Mutational analysis of an antibody Fv designed against a Campylobacter coli glycosyltransferase

The target was a family 2 glycosyltransferase from Campylobacter coli, and the sequence used may represent one domain of it. The site comprised a helix, the loop and strand that follow it, and a few neighbouring residues. All structures were computed, and every effect on binding reported here came from calculation rather than measurement.

Target sequence: MEIKYDVSIIVPVYNRENLIKPCIDSINAQTLDKSRWEVIFVDDASTDGSVEVIEKLINENINYRIIKREIPSGNASAPRNEGIKASLGKYVFFFGLR

Starting Fv: VH: QVQLQESGPGLVKPSETLSLTCTVSGGSINHVRLYWGWIRQPPGKGLEWIGSIDYSGSTIYNPSLKSRVTISVDTSKNQFSLKMNSMTAADTAVYYCARQLTKYWGYSGSVIPGNLDYWGQGTLVTVSS VL: QSALTQPPSVSGAPGQRVAISCTGSSASISKDSRVHWYQQLPRTAPKLLIYGSKNRRSGVPDRFSGSQSGTSASLVITGLQPEDEADYFCQSFDRSLNAWVFGTGTKVTVL

Modelled complex:
Amino acid sequence: MEIKYDVSIIVPVYNRENLIKPCIDSINAQTLDKSRWEVIFVDDASTDGSVEVIEKLINENINYRIIKREIPSGNASAPRNEGIKASLGKYVFFFGLR
Amino acid sequence: QVQLQESGPGLVKPSETLSLTCTVSGGSINHVRLYWGWIRQPPGKGLEWIGSIDYSGSTIYNPSLKSRVTISVDTSKNQFSLKMNSMTAADTAVYYCARQLTKYWGYSGSVIPGNLDYWGQGTLVTVSS
Amino acid sequence: QSALTQPPSVSGAPGQRVAISCTGSSASISKDSRVHWYQQLPRTAPKLLIYGSKNRRSGVPDRFSGSQSGTSASLVITGLQPEDEADYFCQSFDRSLNAWVFGTGTKVTVL
Repeated sequence: MEIKYDVSIIVPVYNRENLIKPCIDSINAQTLDKSRWEVIFVDDASTDGSVEVIEKLINENINYRIIKREIPSGNASAPRNEGIKASLGKYVFFFGLR
Repeated sequence: QVQLQESGPGLVKPSETLSLTCTVSGGSINHVRLYWGWIRQPPGKGLEWIGSIDYSGSTIYNPSLKSRVTISVDTSKNQFSLKMNSMTAADTAVYYCARQLTKYWGYSGSVIPGNLDYWGQGTLVTVSS
Repeated sequence: QSALTQPPSVSGAPGQRVAISCTGSSASISKDSRVHWYQQLPRTAPKLLIYGSKNRRSGVPDRFSGSQSGTSASLVITGLQPEDEADYFCQSFDRSLNAWVFGTGTKVTVL
């Protein structure tokens, strides 16, 4: 894929509906120019309200995306790898919510 | 600040091809989250989705119109276009272009077009001899 | 047919509550096929009001709310205002047609 951002932040998510907003707030506090970075949530088949919270965020900011997994992986490796494959950033960072 | 503007002829003769262009400003048409759609509304009637195109040129069309519709994208001009063949009086409508947000990256990388968050002002196309 | 079904019209006095139903099928409204709502003021383009069945777009007053149950969705306007007089359309993705479908439209009249 063509590089479009300086940074991609990969956020693996599993059943953490209450931590997603604080996670985004923390990321926003660390960056100055929102156009230069993206956030990719990778939902590891959550069963709580995690996906609904993310859906609101991604509708409010087009630089946020979600990848939904069908079956939970049981660990963070598969969600991280999927996030990397989808990333359009020159640099990749992880911010897990598992 | 994203704005969409339709342009093209307002009058089309029966059996001819409609050609419309949508010019996008305030944002890039080339974005992984975005589809670009055409919708029409006959006077006094409801909305009908015609089709959509993504950043890569991949299209999805309304099955009832698919045989006579072509949507294309020109990223260098930040534009996308609609061609509809074999126009009839039943095709008289206001034609809108719109930006669609994707709903999900699917389980196998599939993407389903989501809601239509920005619309052009619409352009009336009349099919009359 | 593939269209989502809405009542043709509803009316209410200022301050009242009106509700607009949007009825589909398991192919058009489900957990995976959510409903979006558009407001169309006279002689203007539609604008997005509610997305994902229940989420208000930024800038939409909180007197507008949406919900979904089974194969139906609902848009509710409380505290009805004269400026709410418009046509309202629901929309979803119909998985059996592989197509976006709009509702038949509802005219809201403020008395």

Residues were numbered sequentially along each chain, not by an antibody convention. In the starting model, heavy-chain CDR-H3 ran along the target strand at R65 to K68, and CDR-H1 met the region around target I62. The light chain faced the helix carrying target E52, E55 and K56. Each round mutated the best design so far, called the parent, and was compared with it.

In round 1, heavy-chain W105Q+N115T came out far behind in the prediction. The tryptophan had rested against target R65 and I67 and made a backbone hydrogen bond with I66, while the asparagine had hydrogen-bonded to target N59. The variant could not be placed reliably, and the two mutations' effects could not be separated.

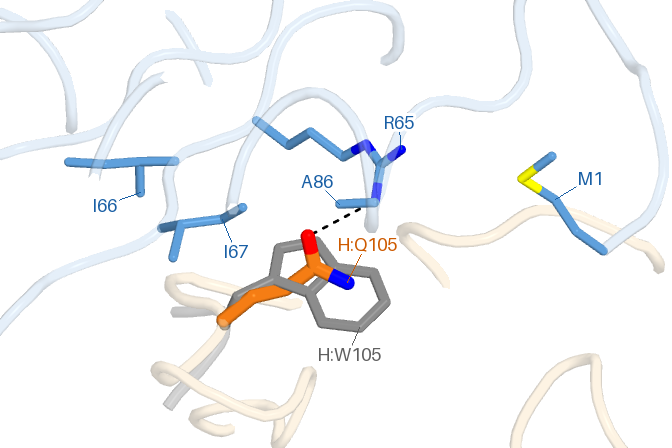
Heavy-chain W105Q near target R65, I66 and I67, with the old side chain gray, the new one orange and target residues blue. These views use one predicted model apiece and draw its polar contacts as dashes; the text goes by what most predictions agree on, which may be fewer bonds.

Round 2 combined heavy-chain W105R with light-chain R34Y, and predicted affinity was much lower. The pair put a positive charge where tryptophan had met target R65, and removed the arginine that formed salt bridges with target E52 and E55. Either could have hurt, but no dependable complex emerged to show which.

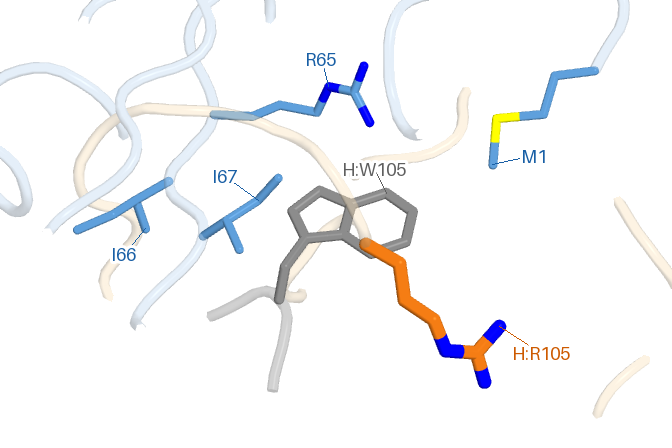
Heavy-chain W105R, laid onto the earlier design's pose, with target R65, I66 and I67.

Heavy-chain R33F, in round 3, also had far lower predicted affinity. This CDR-H1 arginine had hydrogen-bonded to the backbone of target I58 and Y64 and lain against I58 and R65. Phenylalanine cannot donate such bonds, which may explain why the variant found no well-defined binding position.

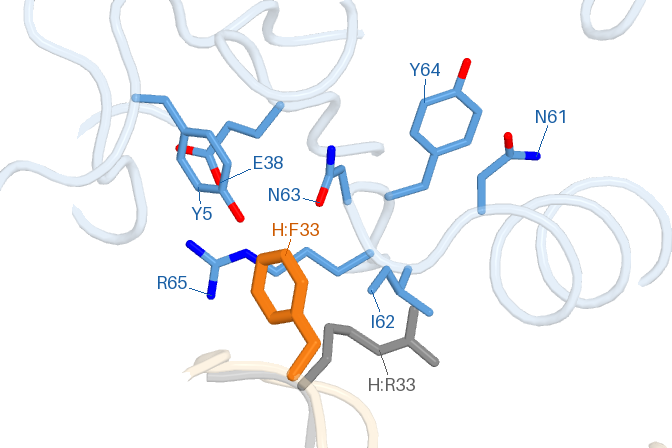
Heavy-chain R33F with target N61 to R65.

Round 4 tested light-chain Y51E, which fell far behind in the prediction. The framework tyrosine had covered target K56 and N59, whereas the variant's placement was uncertain. Glutamate offers no flat ring for that surface, and its charge may have been unwelcome near target E55 and E60.

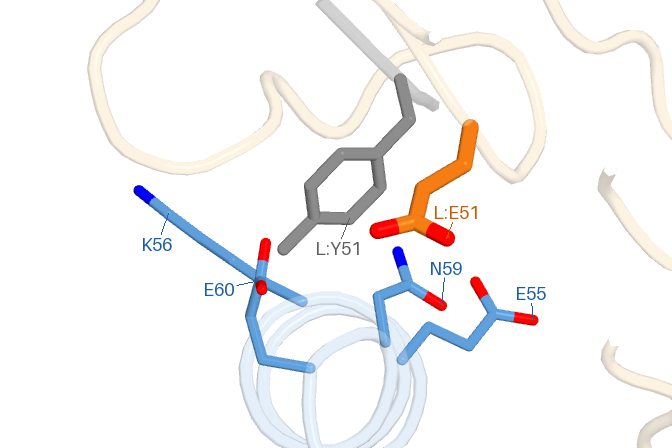
Light-chain Y51E with target E55, K56, N59 and E60.

With heavy-chain N115W in round 5, predicted affinity was again much lower. The small amide that bonded to target N59 gave way to a bulky ring, and the complex could not be modelled with certainty. Crowding or loss of the bond were plausible causes.

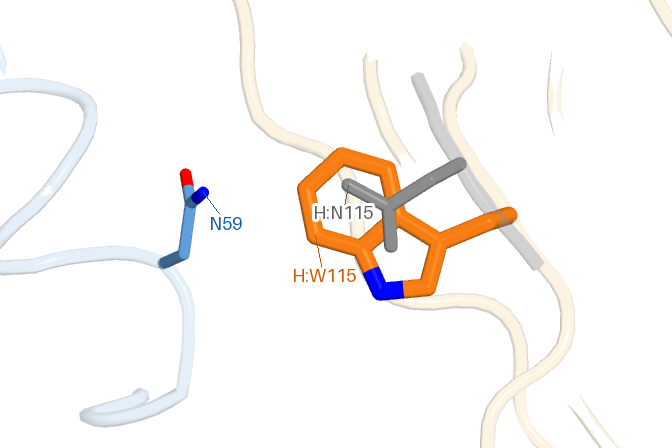
Heavy-chain N115W with target N59.

In round 6, heavy-chain K103T+G106F came out ahead in the prediction and became the parent. The threonine, like the lysine before it, only grazed target I58 and I66. The glycine had scarcely reached target K68, but phenylalanine lay against both K68 and E70. Heavy-chain W105 and Y107 gained backbone hydrogen bonds with target K68, and heavy-chain L34 met target I62. The ring may have helped seat CDR-H3 along the strand, although neither mutation was tested alone.

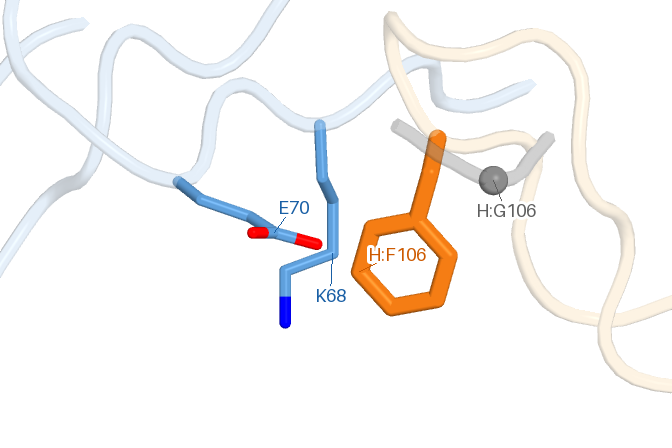
Heavy-chain G106F with target K68 and E70.

Heavy-chain W105F left predicted affinity about unchanged in round 7 and was not kept. Phenylalanine preserved the contacts with target R65 and I67 and the backbone bonds with I66 and K68, suggesting that a smaller aromatic ring sufficed. Nearby, heavy-chain T103 replaced Y104 in lying against target E55.

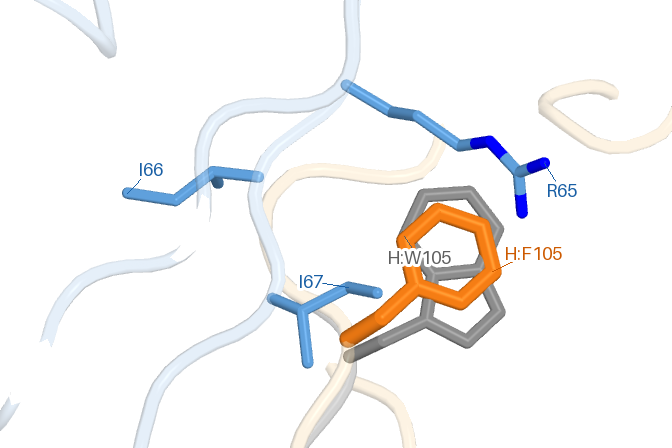
Heavy-chain W105F with target R65, I66 and I67.

Round 8 introduced heavy-chain Y107P, which had higher predicted affinity and was carried forward. The tyrosine had touched target R69 and E82 and made a backbone bond with K68. Proline lacked that bond but kept both contacts and added target I67. Heavy-chain F106 lost its contact with target K68, and light-chain R34 its salt bridge with target E52. A closer nonpolar fit or a stiffer loop may have outweighed these losses.

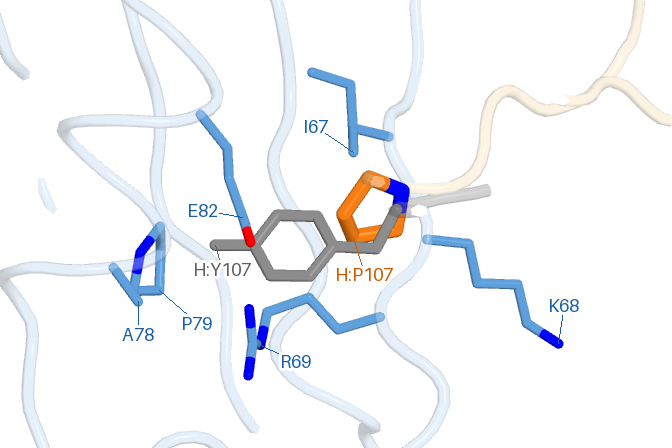
Heavy-chain Y107P with target I67, K68, R69 and E82.

In round 9, heavy-chain W105R alone came out behind in the prediction. The backbone bonds with target I66 and K68 and the contact with I67 survived, but a positive charge now sat close to target R65, where the ring had rested. Loss of the ring, together with repulsion, was the likely cost.

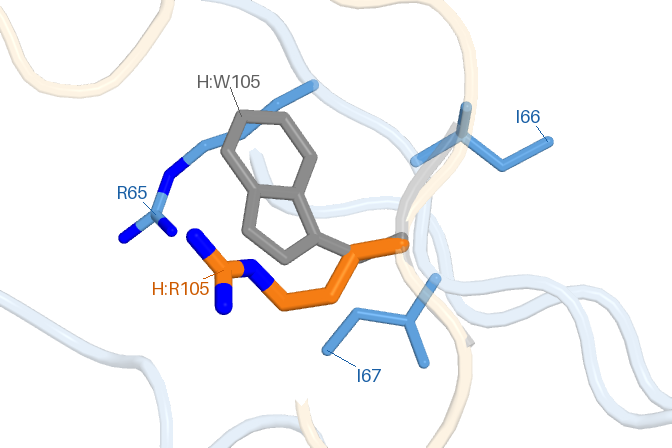
Heavy-chain W105R with target R65, I66 and I67.

For heavy-chain H31Y+W105R in round 10, predicted affinity was far lower. The tyrosine touched target I62 just as the histidine had. The arginine again approached target R65 and this time also lost I67. Heavy-chain R33 lost contact with target I62, while light-chain R95 gained a salt bridge with target E70. These shifts did not clearly explain why the drop exceeded that of W105R alone.

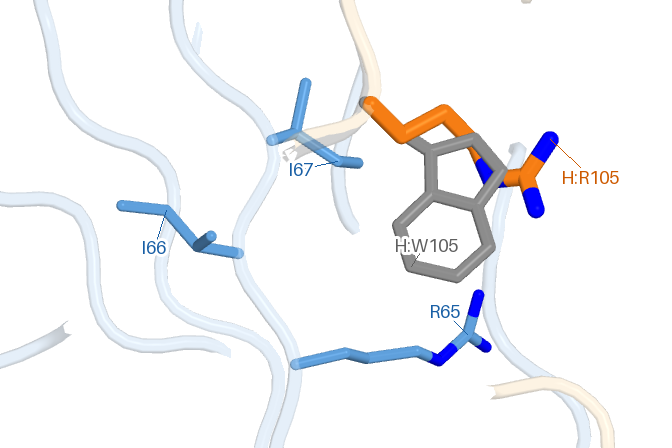
Heavy-chain W105R with target R65, I66 and I67.

Round 11 paired heavy-chain F106S with light-chain Y51H and ended far behind in the prediction. Serine gave up the phenylalanine's contact with target E70 and only brushed I67 and K68. Histidine stayed against target N59 and hydrogen-bonded to it, but no longer covered K56. Both mutations reduced the side-chain surface offered to the target, and either may have been responsible.

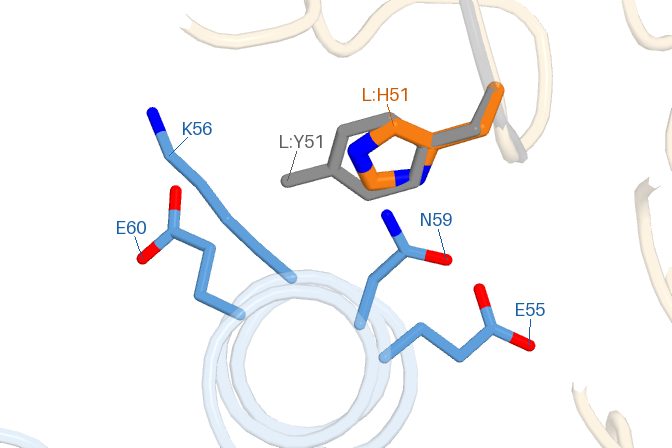
Light-chain Y51H with target E55, K56, N59 and E60.

Heavy-chain D117G, in round 12, gave higher predicted affinity and entered the parent. Neither residue made a stable target contact, so the effect appeared indirect. Heavy-chain Y118 gained a hydrogen bond to target E60, light-chain Y51 gained one to the backbone of target K56, and heavy-chain T103 met target E55. Heavy-chain R33 lost its contact with target R65, heavy-chain Y104 its bond to E55, and heavy-chain W105 its contact with I67. Removing a negative charge or freeing the base of CDR-H3 may have improved the fit against the acidic helix and loop.

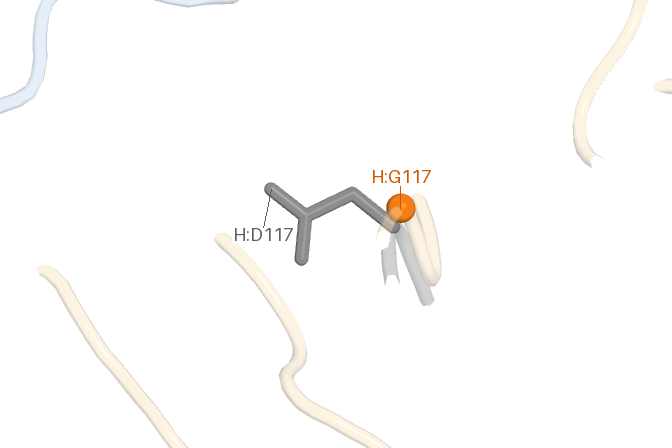
Heavy-chain D117G, with no target residue close enough to be drawn.

In round 13, heavy-chain H31Y+V32P came out about level in the prediction, and the parent was retained. Tyrosine kept target I62 and exchanged the histidine's hydrogen bond to Y5 for surface contact with K4 and Y5. Proline kept the valine's contacts with target R65 and L88 and also reached K4. The added surface may simply have offset the lost bond.

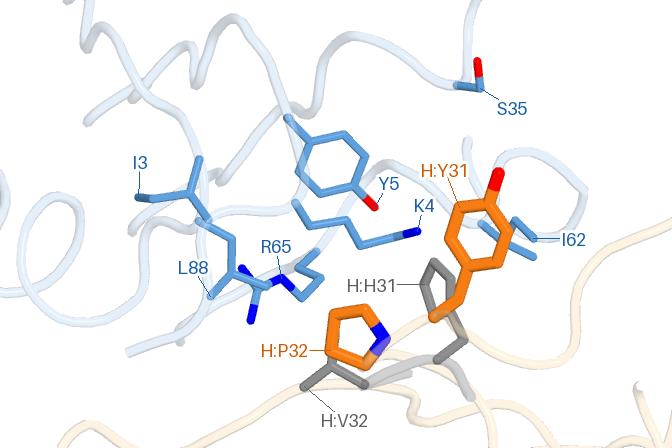
Heavy-chain H31Y+V32P with target K4, Y5, I62, R65 and L88.

Round 14 returned to heavy-chain W105F, and predicted affinity was again similar, so it was not adopted. The backbone bonds and the contact with target R65 persisted. Phenylalanine also reached target I67, and heavy-chain R33 regained target R65, without evident benefit.

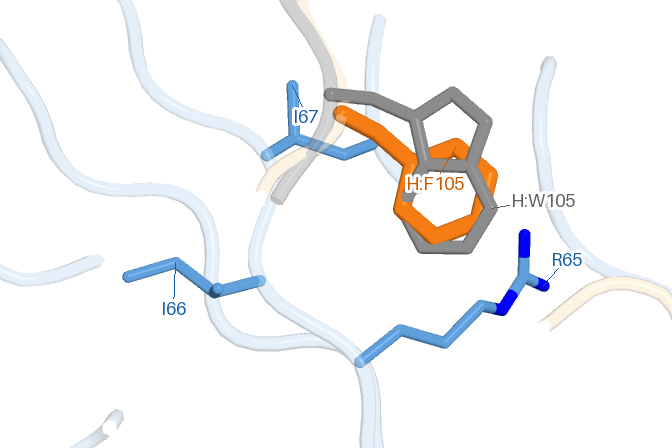
Heavy-chain W105F with target R65, I66 and I67.

Light-chain Y51G had lower predicted affinity in round 15. Glycine retained neither the tyrosine's contacts with target K56 and N59 nor its bond to the K56 backbone. Heavy-chain L101 moved from target N59 to E60, heavy-chain N115 lost its bond to N59, and heavy-chain R33 switched a backbone bond from target I58 to N59. The tyrosine thus seemed to help hold this region in place.

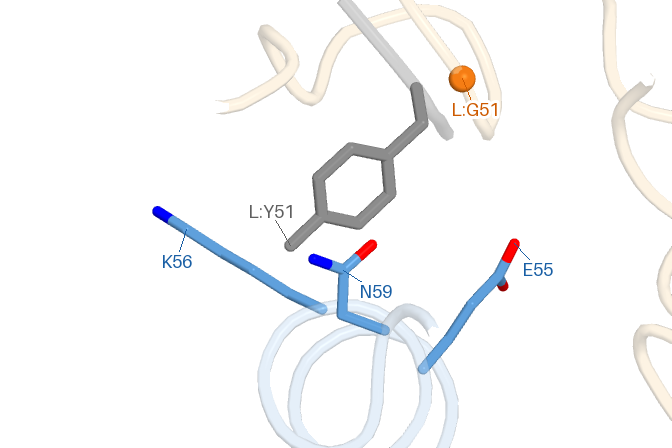
Light-chain Y51G with target E55, K56 and N59.

In round 16, heavy-chain V32P+W105R came out behind in the prediction. Proline matched the valine's contacts with target R65 and L88. Arginine kept the backbone bonds with target I66 and K68 but lost the tryptophan's contact with R65, and the contacts around target N59 shifted as in round 15. Given round 9, the arginine was the likelier cause.

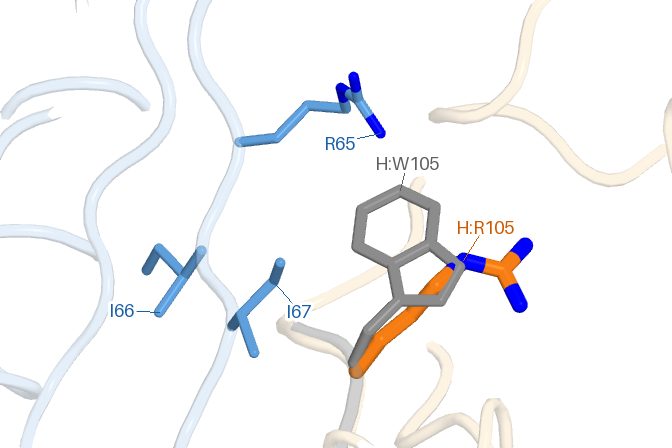
Heavy-chain W105R with target R65, I66 and I67.

The best design was the round 12 parent, carrying heavy-chain K103T+G106F+Y107P+D117G. Its predicted affinity was far higher than that of the starting Fv, and its interface was modelled with confidence.

Final Fv: VH: QVQLQESGPGLVKPSETLSLTCTVSGGSINHVRLYWGWIRQPPGKGLEWIGSIDYSGSTIYNPSLKSRVTISVDTSKNQFSLKMNSMTAADTAVYYCARQLTTYWFPSGSVIPGNLGYWGQGTLVTVSS VL: QSALTQPPSVSGAPGQRVAISCTGSSASISKDSRVHWYQQLPRTAPKLLIYGSKNRRSGVPDRFSGSQSGTSASLVITGLQPEDEADYFCQSFDRSLNAWVFGTGTKVTVL

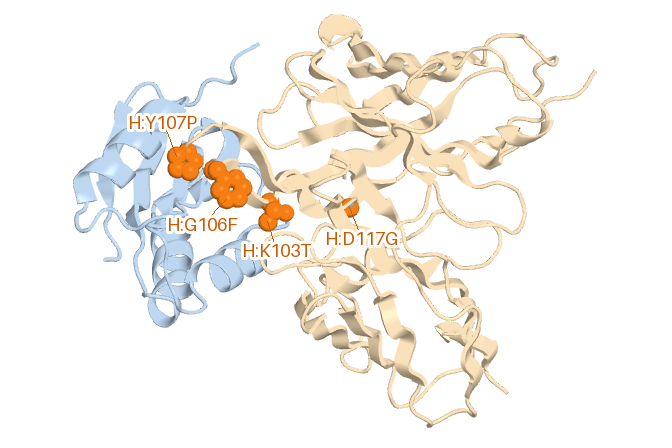
The final complex, with the target pale blue, the binder pale orange and side chains that differ from the start shown as orange spheres.

Overall, the predictions favored a CDR-H3 that paired its backbone with target I66 and K68. They favored tryptophan or phenylalanine at heavy-chain 105 against target R65, and proline at heavy-chain 107 against target I67, R69 and E82. Phenylalanine at heavy-chain 106, against target E70, was favored together with threonine at 103, and glycine was preferred to aspartate at heavy-chain 117.

Around the helix and loop, the predictions favored keeping heavy-chain R33 for hydrogen bonds to the target backbone, heavy-chain N115 as a small polar partner for target N59, and light-chain Y51 as a ring over target K56 and N59. The best model also paired light-chain R34, R57 and D32 with target E55, E60 and K68, respectively, though none of these salt bridges was tested alone. The predictions disfavored arginine at heavy-chain 105, bulky aromatics at heavy-chain 33 or 115, and an acidic or absent side chain at light-chain 51.